# PqqD family protein from candidate-phyla bacteria: minibinder notes

Target (possibly one domain of the protein): MNGNSIFIKKNKLTHRVQENAGMAFDTEKEILYEMNGIASEIFNQIDGKKTVGEIVDYFLSKYIGDKESITKDIYIQLHDFLKFGMIQFKDDFFQ
Starting binder: DEDDDAEIVIHETSGNVMLIRFRIKNKKIVEKLKKIFDKLKKKEKLKEEEVEEILKILLKIHENSGSPFDPKLFKNFREFLEEFLQ

In silico complex, binder last:
């Protein structure tokens, strides 16, 4: 993935996210996902329209901290969402 | 609730963010979660007993899986679920 990548949420994942916490349930795999406030905010930014770069910029404007550390943490979390089947590349969905 | 067998598939954390996965092996718990998440998907309100049921499920899953209990995270999930009370 790179700054131009665009993700969508997995269609069969039922989820609710807020600023302080989030939960998701994959009814096919019978997997419960628990997210803290930051993970939930990142998950909420995934809409099939924002690029990874735009998601990073959102968090850089919202949170005080080292730019490279914030960027790295967002990439790690997006990678975990992808690895666990919670999101997918928008291009893969439409192919 | 006494048959709430769950198996941690992967426990993943990163610096400022946390994501935990539980594969639910107990059929009764799976059905309870399906019903509650169907309500959440439809933006329906939850009954107080449904909120308490989810919280009990989360506590038991964490105890049985050896995952560290985080009281702050648990409080956040309670507050999160309470936003959906009737």
């Amino acid at each position: 993935m790179n700054g131009n990548s665009i993700f969508i949420k997995k269609n069969k994942l039922t989820h609710r996210v807020q600023e302080n916490a989030g939960m998701a349930f994959d009814t096919e795999k019978e997997i419960l996902y628990e997210m803290n406030g930051i993970a939930s905010e990142i998950f909420n930014q995934i809409d099939g329209k924002k690029t990874v770069g735009e998601i990073v910029d959102y968090f850089l404007s919202k949170y005080i901290g080292d730019k490279e550390s914030i960027t790295k943490d967002i990439y790690i979390q997006l990678h975990d969402f992808l690895k666990f089947g919670m999101i997918q590349f928008k291009d893969d969905f439409f192919q | 609730d006494e048959d709430d067998d769950a198996e941690i598939v992967i426990h993943e954390t990163s610096g400022n963010v946390m994501l935990i996965r539980f594969r639910i092996k107990n059929k009764k718990i799976v059905e309870k979660l399906k019903k509650i998440f169907d309500k959440l998907k439809k933006k329906e309100k939850l009954k107080e007993e449904e909120v308490e049921e989810i919280l009990k499920i989360l506590l038991k899953i964490h105890e049985n899986s050896g995952s560290p209990f985080d009281p702050k995270l648990f409080k956040n999930f309670r507050e999160f679920l309470e936003e959906f009370l009737q």

The structures and outcomes on this page were all computed, and no experiment has checked them.

## The N36 loop and the first and third helices

The first mutant, M18L/I24T/F84Y, was compared with the starting design, the first baseline. In the binder, M18 sat in a loop, pairing backbone to backbone with the target's N36 and packing on it. I24, in another loop, paired likewise with target E30 and packed on L32. F84, in helix 3, lay against target R16 and Q18. The mutant was computed to be strongly unfavorable, and the baseline stayed. No trustworthy placement of this binder emerged, so its contacts can't be read, nor the blame divided among the three replacements.

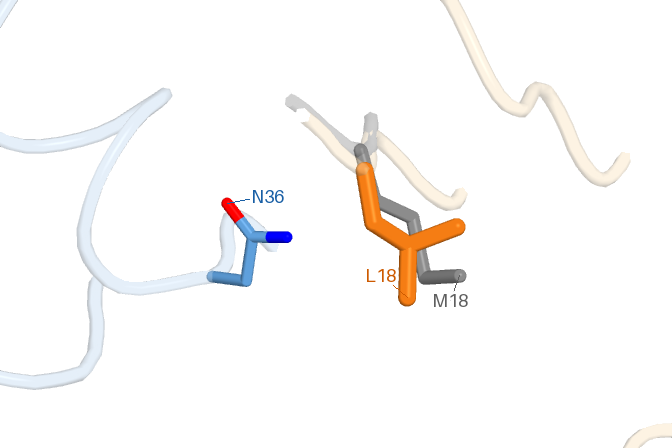
Close-up of M18L, with the old side chain in gray, the new one in orange and the target's N36 in blue. In every panel, a dashed line is a polar contact in that particular model; some don't hold up in repeat predictions, and the text doesn't count them.

K34N/F37Y/L81V changed two residues of helix 1 and one of helix 3. Binder K34 packed on target F25 and T27; F37 reached T14, M23, A24, F25 and L32; L81 only grazed M23. This mutant was predicted to weaken binding greatly, so the baseline was kept. Again the model settled on no reliable pose. Tyrosine's added hydroxyl may have suited F37's largely greasy surroundings poorly, but the other replacements could equally be responsible.

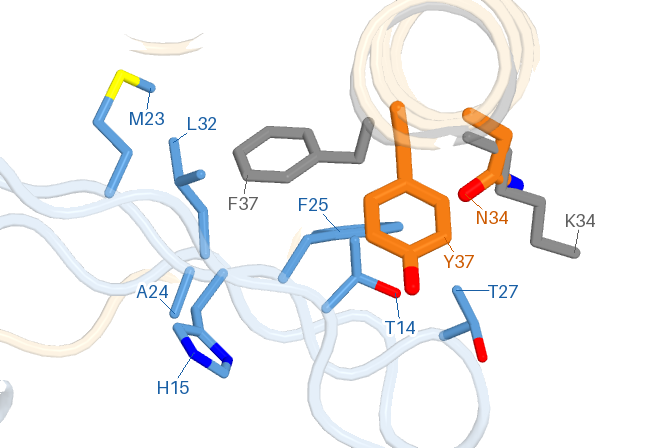
Close-up of F37Y and K34N, with the mutant laid onto the earlier design's pose, near target residues T14, H15, M23, A24, F25, T27 and L32.

In K41E/S67V/F80M, the old K41 (helix 1) packed on target T14, S67 (loop) had no steady contact, and F80 (helix 3) covered R16, V17, Q18, A21, G22 and M23. The mutant came out ahead in the prediction and became the baseline. E41 still packed on T14 and V67 touched nothing steadily, while M80 kept only Q18 and M23 of the target. Binder E83 gained an H-bond to target Q18, which may have helped offset the lost packing. The gain can't be assigned to one replacement.

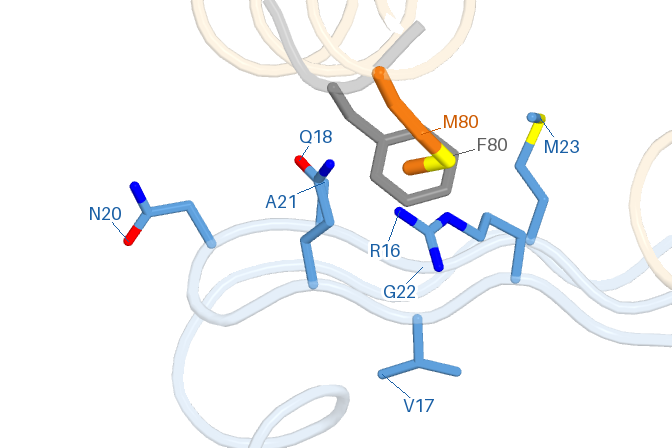
Close-up of F80M beside target residues R16, V17, Q18, N20, A21, G22 and M23.

## The strand 2 edge and helix 2

M18N was a single replacement in the loop before strand 2, where M18 paired with and packed on target N36. By the score it was neither superior nor inferior, and the baseline stayed. N18 kept the backbone pairing but lost the packing, and neighboring V17 let go of target I38 and A39. The surviving pairing perhaps limited the cost.

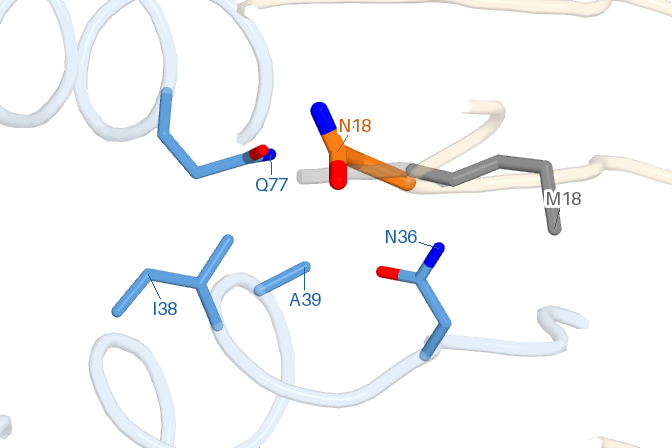
Close-up of M18N near the target's N36, I38, A39 and Q77.

R21M/L58A/H62F touched strand 2 and helix 2. Binder R21 packed on target I31, Y33 and F84; L58 packed on M23; H62 both H-bonded to and packed on E34. The mutant came out far behind in the prediction, leaving the baseline in place. M21 held all three of R21's contacts. A58 lost M23 and merely brushed E34, F62 packed on E34 without the H-bond, and binder F22 lost its packing on L32. Removing a polar partner from charged E34 is a plausible part of the cost, though the three changes were not separated.

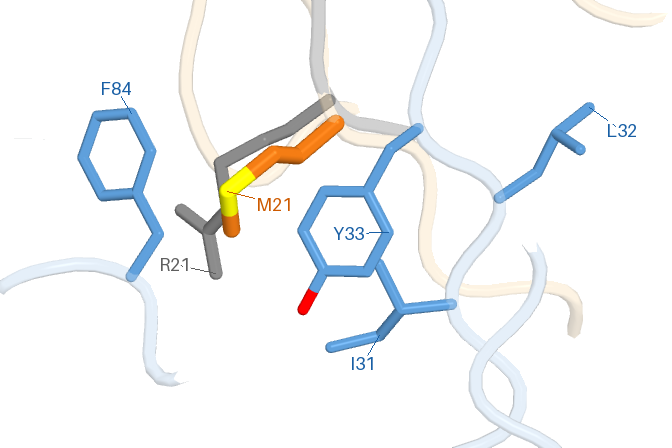
Close-up of R21M with target residues I31, L32, Y33 and F84.

L19I altered a strand 2 residue that packed on target Y33, F81, F84 and M86. Its predicted binding was essentially unchanged, so the baseline remained. I19 kept only F81. Nearby, however, V17's backbone gained an H-bond to target N36, and M18 took over the packing on I38 and A39 that V17 gave up. These exchanges may have balanced the loss.

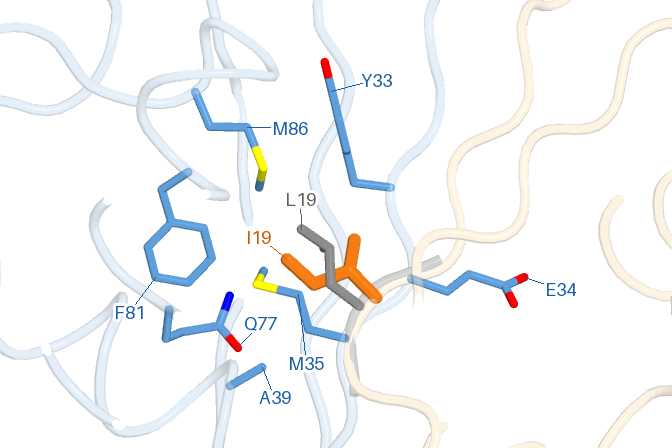
Close-up of L19I near target residues Y33, E34, M35, A39, Q77, F81 and M86.

L58S replaced the helix 2 leucine that packed on target M23. The prediction put it level with the baseline, which was retained. S58 instead H-bonded to target E34, so a polar contact with a charged residue may have compensated for the greasy one. Elsewhere, V17's backbone bonded to N36, M18 packed on I38 and E41 H-bonded to T14, while V17 lost I38 and A39, and F22 lost L32.

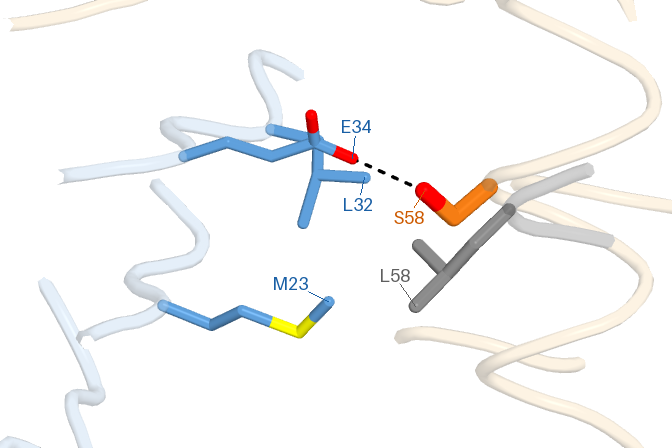
Close-up of L58S with the target's M23, L32 and E34.

## Around R16, F25 and E30

F84L changed a helix 3 residue that, in the current baseline, packed on target R16. The mutant was superior by the score and became the new baseline. L84 had no steady contact with the target, and binder H11 gained packing on target I76. Those contacts hardly explain the improvement, which suggests only that an aromatic ring at 84 was not needed.

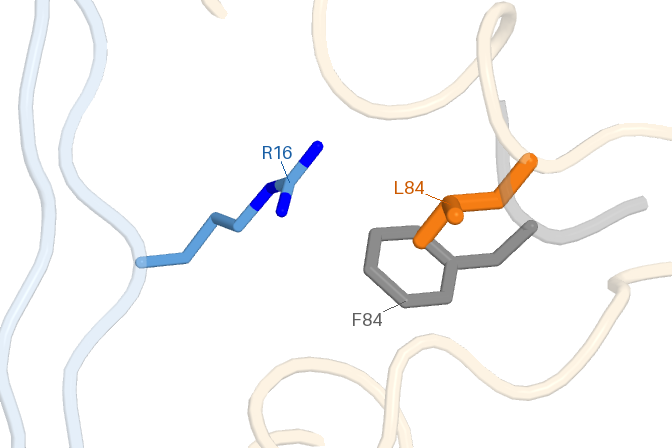
Close-up of F84L beside the target's R16.

R21L/L33V/M80S spanned strand 2, helix 1 and helix 3. R21 packed on target I31, Y33 and F84, L33 on F25, and M80 on R16, Q18 and M23. This mutant was predicted to weaken binding severely, and the baseline stood. L21 and V33 kept their predecessors' contacts; S80 kept only Q18. Serine's small side chain may have left part of the surface uncovered. The binder's first strand also shifted: I10 replaced V9 against target F84, H11 lost I76 and D80, and E12 brought a like charge close to D80. No single replacement can be blamed.

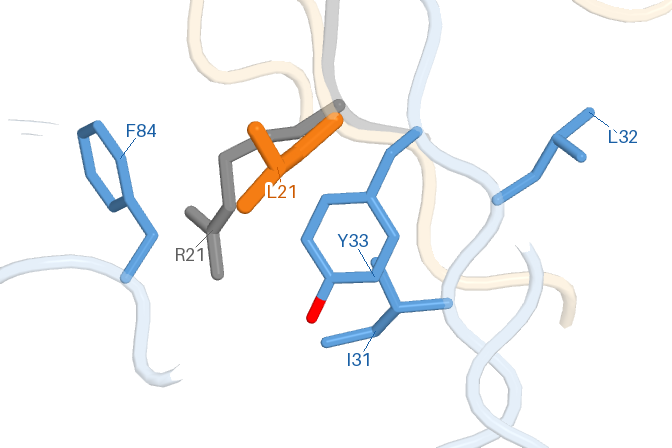
Close-up of R21L near target residues I31, L32, Y33 and F84.

V30P altered a helix 1 valine that packed on target E30. The change was computed to be unfavorable, so the baseline was not updated. P30 still packed on E30, so the listed contacts don't account for the result. Proline's rigid ring often fits poorly in helices, which is a possible reason.

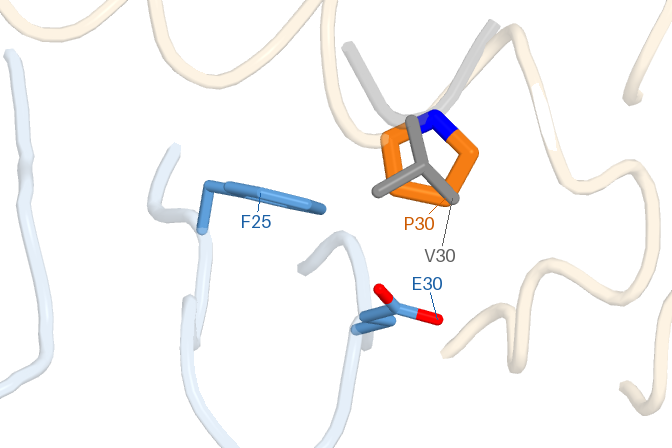
Close-up of V30P with target residues F25 and E30.

## The loops beside N36 and Q77

M18N was tried again, now on a baseline carrying E41, V67, M80 and L84. M18 still paired with and packed on target N36. The result was once more on a par with the baseline, which stayed. N18 preserved both contacts and added packing on A39, while binder H11 lost its H-bond to target D80. That trade could explain the even outcome.

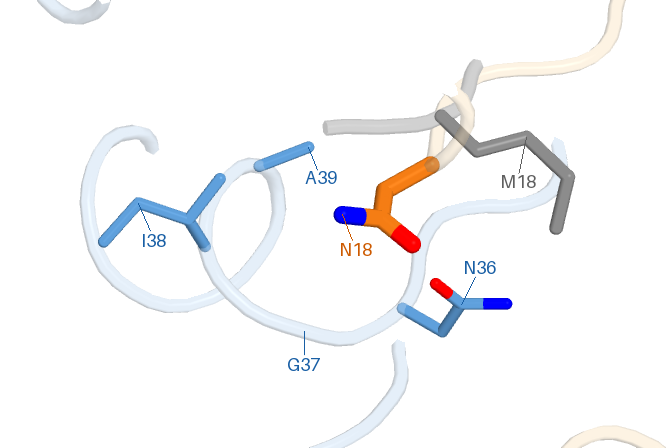
Close-up of M18N on the later baseline, near the target's N36, G37, I38 and A39.

T13V/V17A/F22L joined two loop replacements to one in strand 2. T13 H-bonded to target D73; V17 packed on I38, A39 and Q77; F22 paired backbone to backbone with L32 and packed on L32 and E34. The mutant was predicted neither to strengthen nor to weaken binding, and the baseline was kept. V13 packed on I38 and D73, A17 held only I38, and L22 kept the pairing and L32 but not E34. M18's backbone gained an H-bond to N36, perhaps offsetting some of the lost packing.

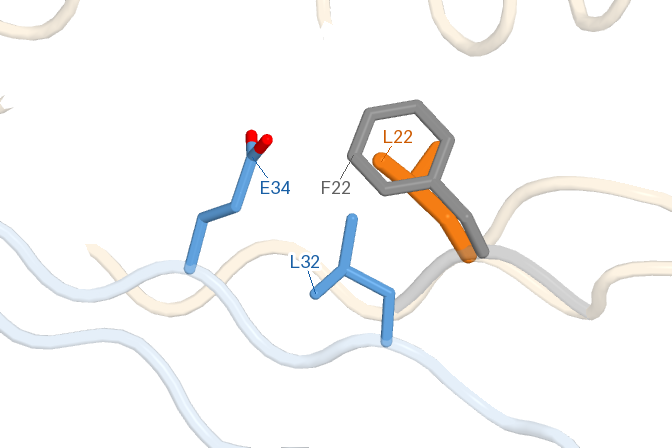
Close-up of F22L beside target residues L32 and E34.

S14T/M18N/L19I changed three nearby residues. S14 had no steady contact, M18 paired with and packed on target N36, and L19 packed on Y33, F81, F84 and M86. Together they were computed to be favorable, and this mutant became the baseline. N18 kept its pairing, H-bonded to N36 and Q77, and packed on N36, I38 and A39. I19 packed on Q77, F81 and F84; T14 stayed free of steady contact. V9 and H11 lost their packing on F84 and I76. Asparagine's polar side chain suits polar N36 and Q77, but M18N and L19I had each been neutral alone, so the gain may need the combination or come from the untested S14T.

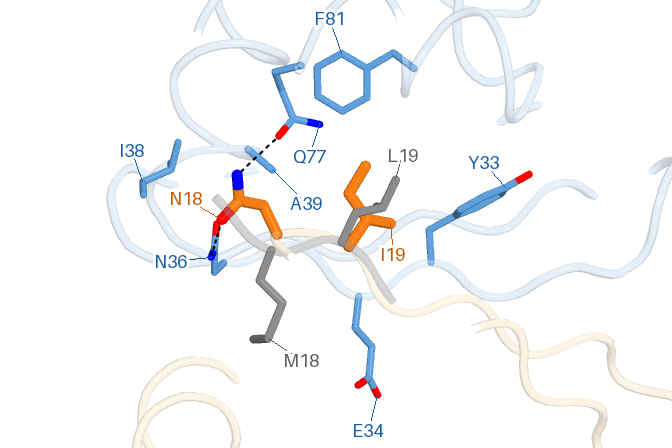
Close-up of L19I and M18N near target residues Y33, E34, N36, I38, A39, Q77 and F81.

## Helices 1 and 3 over the target's strands

K27I/F37L/F77Y removed a salt bridge between binder K27 and target E30, and altered two aromatic residues. F37 packed on T14, M23, A24, F25 and L32; F77 packed on A21, G22, M23 and E34. The mutant matched the baseline by the score and did not replace it. I27 made no steady contact. L37 gave up L32 but reached H15, while Y77 kept all four neighbors and its side chain H-bonded to the backbone of G22. That new bond may have helped pay for the lost salt bridge.

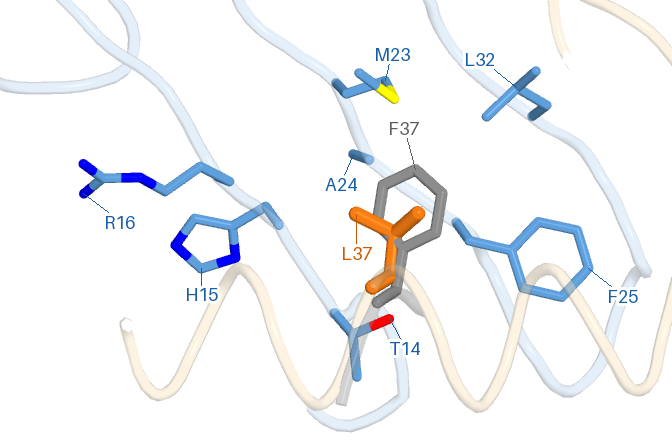
Close-up of F37L with target residues T14, H15, R16, M23, A24, F25 and L32.

F37K/E41R/E83R placed three positive residues in helices 1 and 3. F37 had the broad packing just described, E41 packed on target T14, and E83 formed a salt bridge with R16 and an H-bond to Q18. The mutant was inferior by a wide margin, so the baseline held. The binder took a different pose, in which K37 barely met T27, R41 had no steady contact and R83 lay against R16. Repulsion between R83 and R16 probably contributed, though the separate effects are unknown.

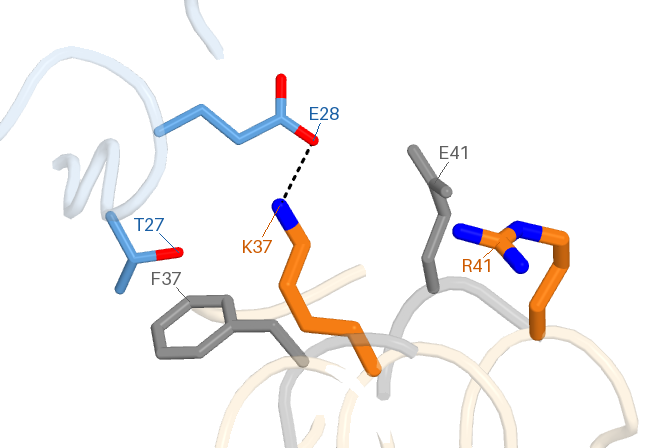
Close-up of F37K and E41R near the target's T27 and E28, with the old binder laid onto the new pose.

R23P/K43G/F77L changed strand 2, a loop and helix 3. R23 only skimmed target K29, E30 and I31; K43 packed on R16 despite their like charges; F77 covered A21, G22, M23 and E34. The predicted outcome was about even, and the baseline remained. L77 kept all four contacts, consistent with a greasy side chain sufficing there. P23 and G43 made only slight contact. N18 lost I38 and A39, and N76 lost its H-bond to N20, while V17, M80 and L84 gained contacts with N36, M23 and R16.

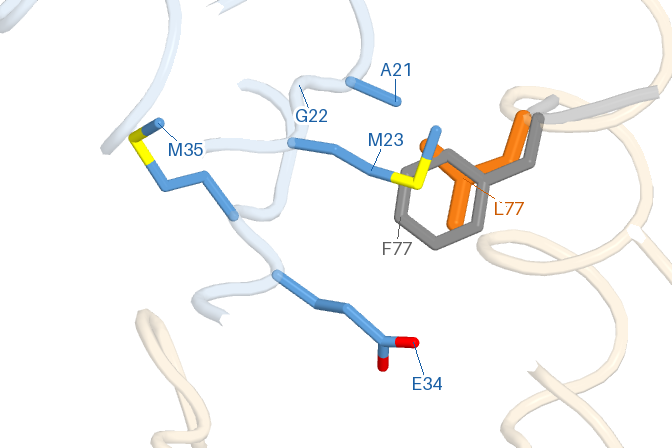
Close-up of F77L beside target residues A21, G22, M23, E34 and M35.

In I20M/E41R/F77S, I20 paired backbone to backbone with target E34, E41 packed on T14, and F77 had the same four neighbors as before. The mutant was predicted to weaken binding by a large margin, and the baseline stayed. M20 kept its pairing and added packing on E34, but R41 barely touched T14 and S77 barely touched A21. Small, polar serine probably left the surface around M23 poorly covered, although E41R may also have contributed.

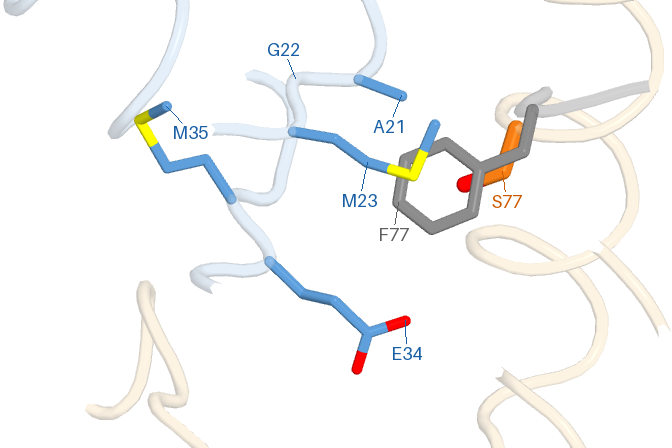
Close-up of F77S near the target's A21, G22, M23, E34 and M35.

## The final design

The best design overall was the S14T/M18N/L19I mutant, which also carried K41E, S67V, F80M and F84L. It was predicted to bind far better than the starting design, with a confidently modelled interface.

Final binder: DEDDDAEIVIHETTGNVNIIRFRIKNKKIVEKLKKIFDKLEKKEKLKEEEVEEILKILLKIHENSGVPFDPKLFKNFREMLEELLQ

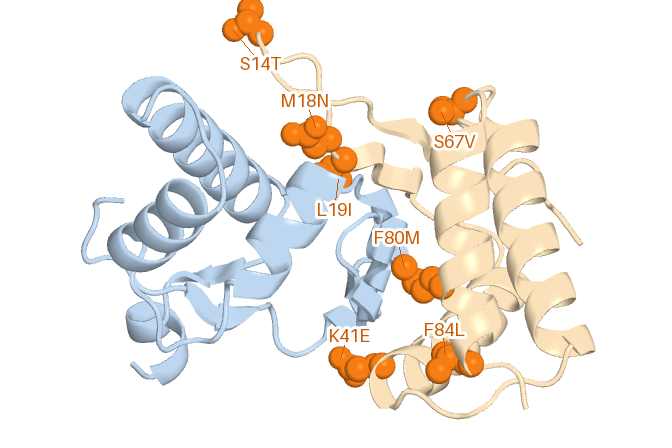
The whole final complex, with the target in pale blue, the binder in pale orange and the side chains that differ from the start as orange spheres.

## What this target wants from a binder

The predictions favor a binder whose strand 2 edge pairs with the target's backbone at L32 and E34, flanked by pairings from N18 to N36 and I24 to E30. At 18, asparagine was neutral alone and favorable only alongside S14T and L19I, so its polar contacts with N36 and Q77 are best treated as part of a set.

Helices 1 and 3 cover the center. Position 77 calls for a large, mostly greasy side chain over A21, G22 and M23: phenylalanine served, and leucine and tyrosine were tolerated within groups. Position 37 also seems to want greasy bulk, with leucine tolerated; tyrosine and lysine appeared only in groups that did much worse. Methionine at 80 and leucine at 84 are favored, the latter on its own evidence.

Near the target's R16, a negative residue at 83 makes chemical sense. Glutamate at 41 belonged to a favorable group, while arginine there appeared in two strongly unfavorable ones. At 62, histidine's H-bond to E34 looks worth keeping, though its loss was never tested alone.

The clearest thing to avoid is proline at 30. With less certainty, the predictions also advise against serine at 77 or 80 and added positive charge facing R16.